The target is an HTH marR-type domain-containing protein from Nocardiopsis.

Target sequence: MAGRSSRYWLQHLDRLIDGGFDRMLEGRGLTRRHWQIVHSLNQEPLSVQDLETRVAPFLADDVSDLAPDIDELRERGWVVSRTDGRLALTDKGESVHDELWQEVQDHRARVTQDISAEEYQATVDVLSRMAGNEERR

Starting minibinder sequence: STIAEMLDFMMDMGSAGSFFFLLIRIARVVARLEEIDEDDEEEREELREELRELLEVIRKNRRYRRLFEALQRAYREERRR

The structures and outcomes that follow are computed by a structural model, so they are plausible predictions that no measurement has checked.

Problem: What does S15A/I24V, in the binder's first loop and second helix, do to the starting design?

Solution: The variant outperforms it in silico and becomes the working design. S15 lay against target R32, whereas A15 meets target F58, a suitable neighbor for a methyl group, and the backbone of binder G14 now hydrogen-bonds to target R32. The shorter V24 only grazes target I115, where I24 rested. The loop's new arrangement may explain the gain, but neither change is tested alone.

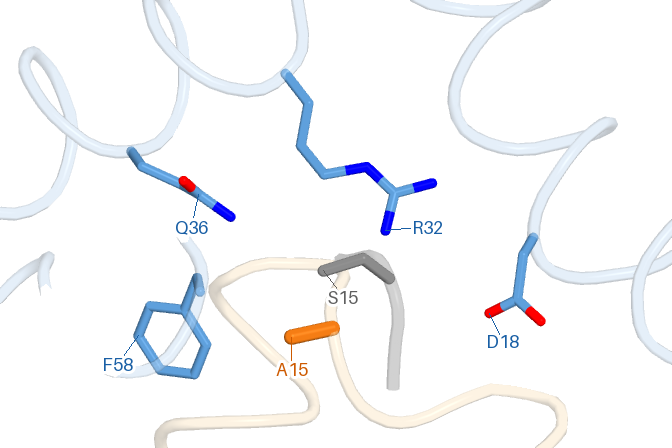
S15A is shown with target D18, R32, Q36 and F58, with the old side chain gray, the new one orange and the target's residues blue. In every panel, a dashed line is a polar contact in that particular model; the text counts only contacts that most of the models share.

Problem: How does D12N, in the first helix, compare with the working design?

Solution: It is predicted to bind more weakly and is set aside. N12 keeps the aspartate's contacts with target W35, W101 and Q105, but the neutral amide offers target R108 a hydrogen bond in place of a salt bridge. Binder G14 also loses its bond to target R32. Either loss could contribute.

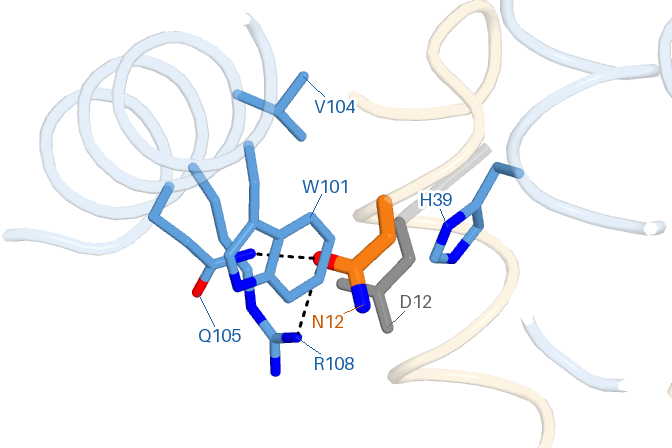
D12N is shown with target H39, W101, Q105 and R108.

Problem: What happens with M11L/D12N/S18A, which spans the first two helices?

Solution: Predicted binding is about the same, so the working design stays. L11 lies against target R108 and T112 as methionine did, and N12 again gives up the salt bridge. A18 touches target D14 but lacks the serine's hydrogen bonds to target D18. Gains and losses may be cancelling.

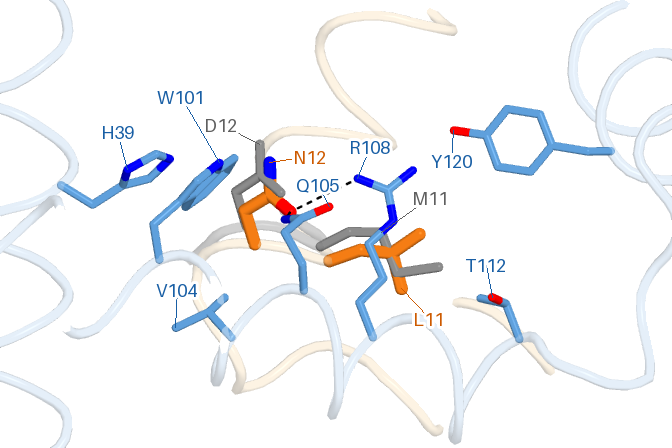
D12N and M11L are shown with target W101, Q105, R108 and T112.

Problem: What does S18A do alone, at the start of the second helix?

Solution: This variant outperforms the working design in silico and replaces it. The hydrogen bonds to target D18 go, but A18 nestles against target L10, L13 and D14, and its backbone bonds to D14. Alanine favors helices and has no hydroxyl to bury beside the leucines, which probably outweighs the lost polar contacts.

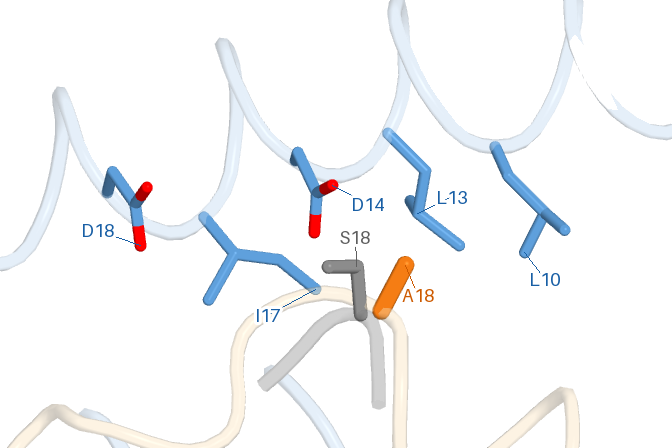
S18A is shown with target L10, L13, D14 and D18.

Problem: How does the first helix respond to I3T/F9Q?

Solution: The variant is predicted to bind far more weakly and is dropped. I3 spanned target V124, L127 and S128, while T3 reaches only V124. F9 lay against target R54 and F58, and Q9 keeps only F58. Both changes put polar groups where hydrocarbon covered the target, a likely cost that cannot be divided between them.

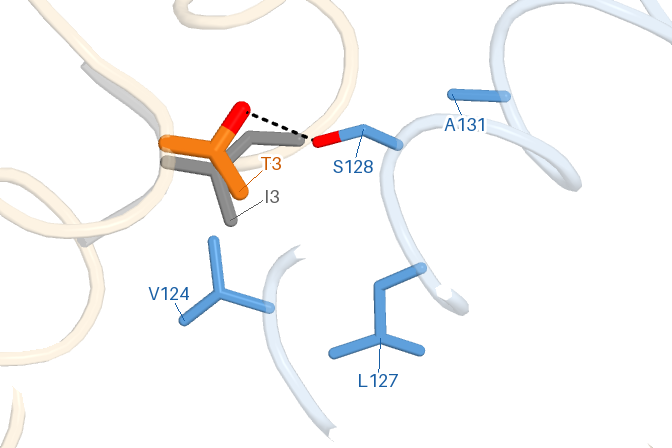
I3T is shown with target V124, L127 and S128.

Problem: What comes of K60T/L67Y, in the third and fourth helices?

Solution: In silico it underperforms, and the working design stands. T60 hydrogen-bonds to target R7, where lysine had no steady partner, and Y67 meets target F58 as leucine did. Elsewhere, binder A18 and Y64 lose their hydrogen bonds to target D14. The bulkier tyrosine may disturb the fit, though this pair cannot establish that.

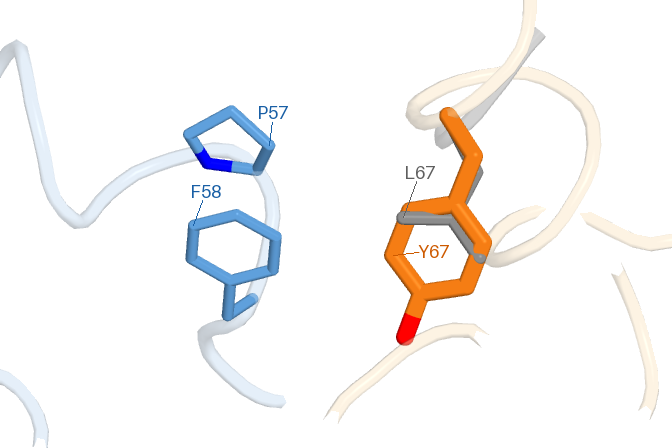
L67Y is shown with target P57 and F58.

Problem: What is the effect of S1Y/V24Y, at the binder's N-terminus and in its second helix?

Solution: It underperforms by a wide margin in silico and is discarded. Position 1 only skims the target with either residue. V24 touched target E119, and Y24 adds a hydrogen bond to it and reaches target I115. However, binder R28 loses its salt bridge to target E119, and binder A18 and Y64 lose their bonds to target D14. The large ring may displace contacts worth more than its own.

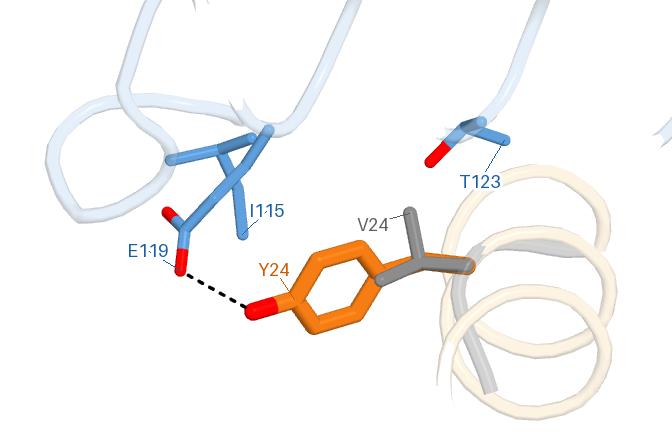
V24Y is shown with target I115, E119 and T123.

Problem: How does I3V/M11L/R73E fare, with changes in the first and fourth helices?

Solution: Predicted binding is much weaker, so none of these changes is kept. V3 holds target V124 but loses L127 and S128. L11 retains target R108 but lacks the methionine's contact with target Y120. R73 only brushed target P57, and E73 has no steady partner. Reduced coverage by the first helix is a plausible cause, although the charge reversal could also matter.

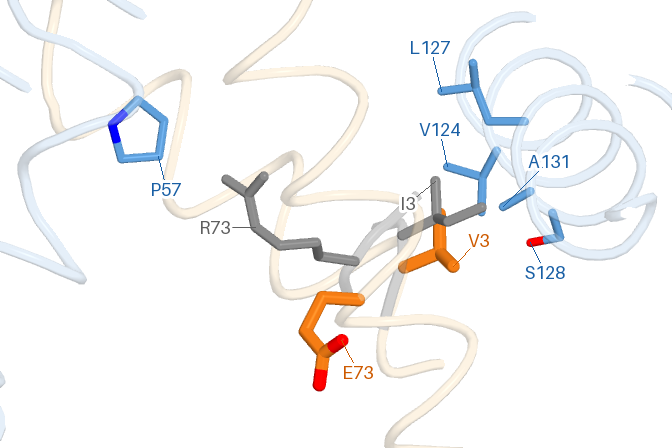
I3V and R73E are shown with target P57, V124, L127 and S128.

Problem: What follows from F9W/A18Y, in the first and second helices?

Solution: The variant falls far below the working design in silico and is not adopted. W9 meets target R54 and F58, as phenylalanine did. Y18 adds target I17 to the alanine's neighbors but loses the backbone bond to target D14, and binder L22 comes away from target L10. The larger rings may hold the surfaces apart, with either change contributing.

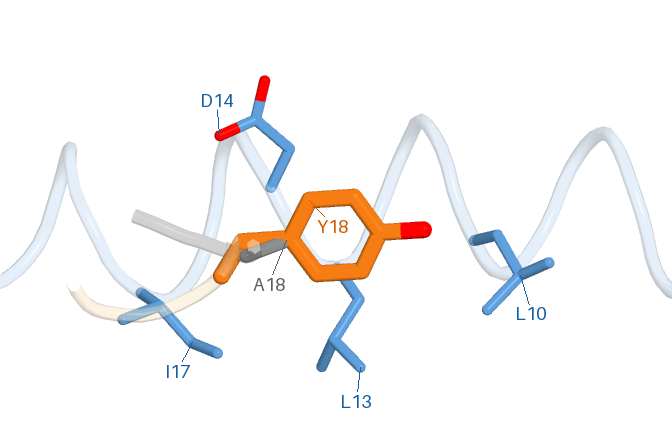
A18Y is shown with target L10, L13, D14 and I17.

Problem: What does L23A/I36L/V57I do, across the second helix, the following loop and the third helix?

Solution: Tighter binding is predicted, and this becomes the working design. V57 touched target R7, while the longer I57 also reaches target S6 and L10. A23 keeps the leucine's contact with target L127, and position 36 has no steady target contact before or after. Binder L55 and F68 now meet target M130, though binder I3 leaves target L127. Trimming one side chain and extending another may let the helices settle more snugly, but the credit belongs to the set.

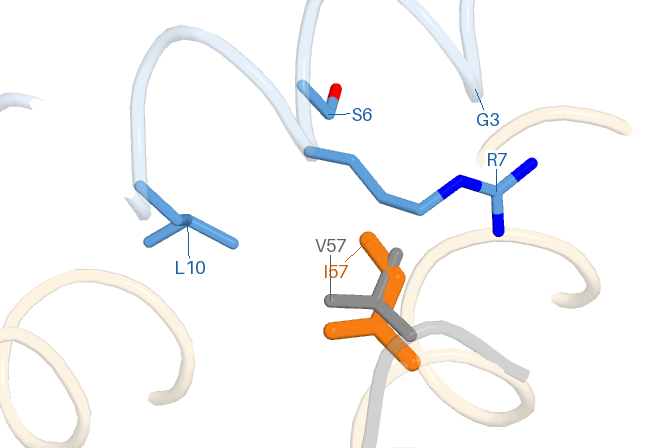
V57I is shown with target G3, S6, R7 and L10.

Problem: How does I3Y/G17N/R76H compare, touching the first helix, first loop and fourth helix?

Solution: It is predicted to bind much more weakly and is left behind. Y3 keeps target V124 and S128, adds L127 and hydrogen-bonds to the target backbone, but binder A4 and L7 lose target V124 and Y120, respectively. N17 reaches target V111, where glycine made only glancing contacts around target D18. H76 gives up the arginine's salt bridge to target E135. A shifted first helix, an altered loop and the lost charge pair are all possible causes.

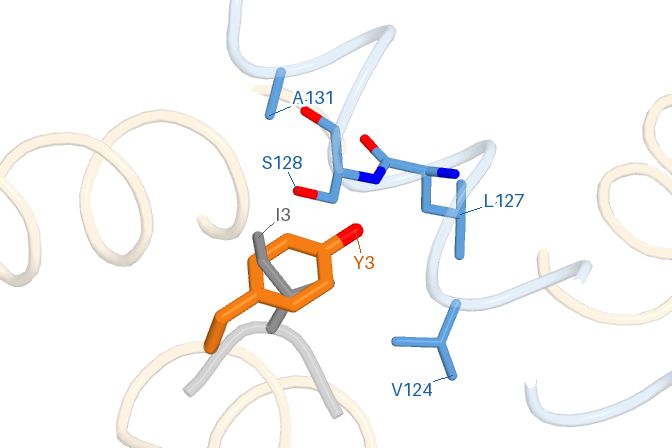
I3Y is shown with target V124, L127 and S128.

Problem: What results from L7T/I58A/L67I, in the first, third and fourth helices?

Solution: The variant underperforms badly in silico, leaving the working design in place. L7 lay against target Y120 and L127, while T7 trades L127 for V124. Position 58 only grazes target M130 with either residue, and I67 keeps the leucine's contact with target F58. Threonine probably suits its hydrophobic surroundings less well, and A58 might loosen the binder's own core.

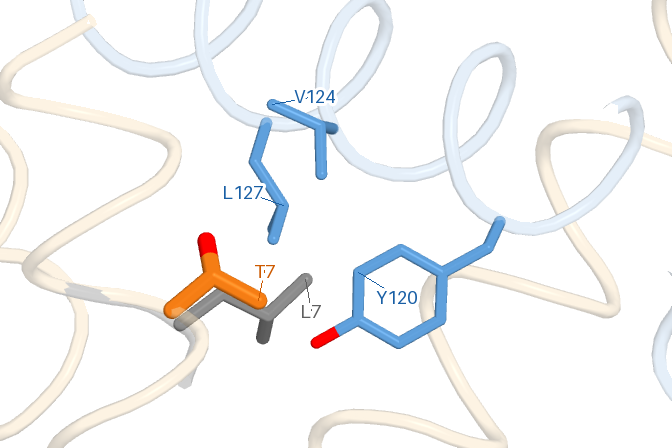
L7T is shown with target Y120, V124 and L127.

Problem: What does D12N do in the present working design?

Solution: This time predicted binding is essentially unchanged, and D12 stays. N12 keeps target W35 and W101, exchanges the salt bridge to target R108 for a hydrogen bond, and gains a bond to target Q105 that D12 lacks in this design. That gain may offset the lost charge, and binder G14 now keeps its bond to target R32. The earlier penalty seems to depend on context.

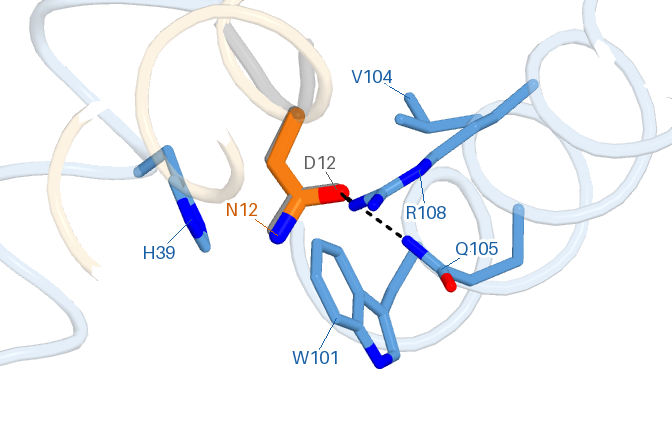
D12N is shown with target H39, W101, Q105 and R108.

Problem: What is the effect of K60T by itself, in the third helix?

Solution: The variant performs about equally in silico and is not carried forward. T60 again hydrogen-bonds to target R7, where lysine had no steady contact, but the bond appears to add little. This points toward L67Y as the liability in K60T/L67Y, although the working design has changed since then.

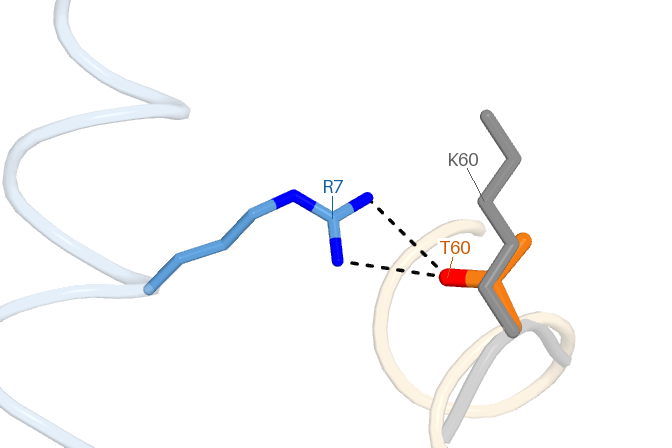
K60T is shown with target R7.

Problem: How does I3S/G17V fare, in the first helix and first loop?

Solution: It underperforms severely in silico and is dropped. The model cannot place the binder reliably, so its new contacts cannot be read. I3 had covered target V124 and S128, and G17 had skimmed target D14, I17 and D18. Serine removes hydrophobic bulk and valine restricts a backbone that glycine left flexible, so either could be responsible.

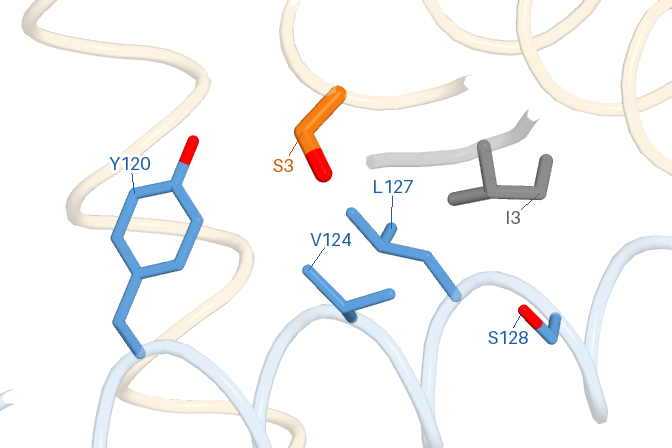
I3S is shown with target Y120, V124, L127 and S128, with the variant laid onto the earlier design's pose.

Problem: What happens with D12N/R28K, in the first and second helices?

Solution: Neither tighter nor weaker binding is predicted, and the working design remains. K28 preserves the arginine's salt bridge to target E119, suggesting that either positive side chain can serve. N12 hydrogen-bonds to target R108 in place of the salt bridge, this time without a bond to target Q105, so that extra bond cannot fully explain why asparagine is tolerated.

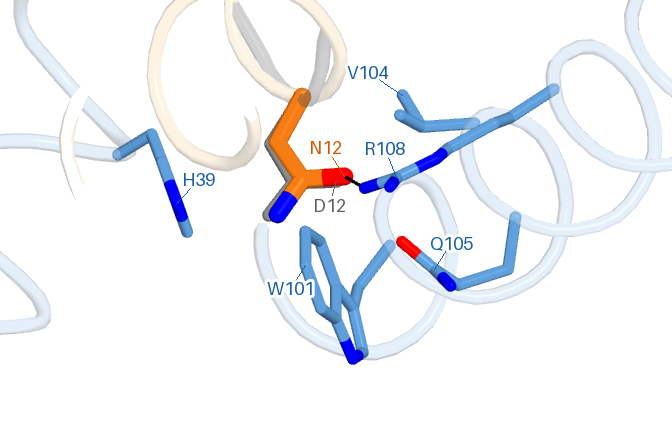
D12N is shown with target H39, W101, Q105 and R108.

Problem: What does A23S/V30A/F68N do to the second and fourth helices?

Solution: Far weaker binding is predicted, and the changes are discarded. F68 lay against target M130 and E134, whereas N68 only brushes M130. S23 still meets target L127 but brings a hydroxyl to a hydrophobic neighbor, and A30 loses the valine's faint contact with target R129. Binder A18 also loses target L10 and its backbone bond to target D14. Removing the aromatic ring is a likely contributor, though it is not isolated.

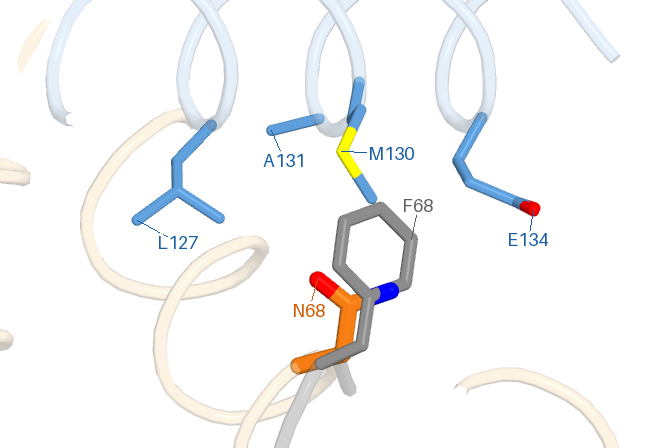
F68N is shown with target L127, M130, A131 and E134.

Problem: How does D12N/E56D, in the first and third helices, compare?

Solution: The two designs are about level in silico, so the working design is retained. N12 again replaces the salt bridge to target R108 with hydrogen bonds to R108 and Q105. Neither E56 nor D56 makes steady contact with the target, which fits the lack of effect.

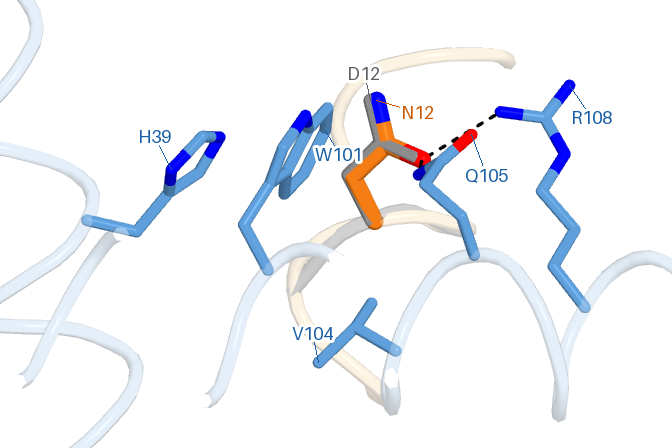
D12N is shown with target H39, W101, Q105 and R108.

The best design overall carries S15A/S18A/L23A/I24V/I36L/V57I. It far outperforms the starting design in silico, and its interface is predicted with confidence.

Final sequence: STIAEMLDFMMDMGAAGAFFFLAVRIARVVARLEELDEDDEEEREELREELRELLEIIRKNRRYRRLFEALQRAYREERRR

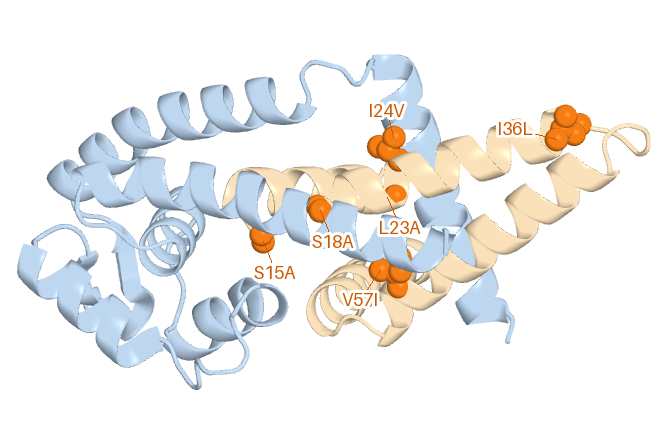
The whole final complex is shown with the target pale blue, the binder pale orange and the side chains that differ from the start as orange spheres.

For this target, the predictions favor well-fitted hydrophobic side chains spread over several helices. Binder I3 and L7 cover the patch around target Y120, V124, L127 and S128, while binder F9, M10, M13 and L67 gather around target F58. Binder F20 and F21 meet target I115, F21 also reaches target W9, L13 and I17, and binder F68 lies on target M130. Several of these are never varied, so their importance is inferred from the modelled structure.

Small residues are favored in the first loop and along parts of the second helix. The clearest case is binder A18, against target L10, L13 and D14. Binder A15, A23 and V24 arrive in favorable combinations, as does the slightly enlarged I57 beside target L10, and G17 is worth keeping.

Charged binder residues complement the target: D8 and D12 pair with target R108, R28 with E119, R63 with D14 and D18, and R76 with E135. In the final design, the predictions tolerate asparagine at binder position 12 and lysine at 28, without favoring them.

The predictions argue against replacing binder I3, putting polar residues at binder positions 7, 9, 23 or 68, and placing tyrosine at 18, 24 or 67, though all of this evidence comes from combined changes. They also give little reason to add a hydrogen bond for its own sake, especially when the new side chain disturbs the fit of its neighbors.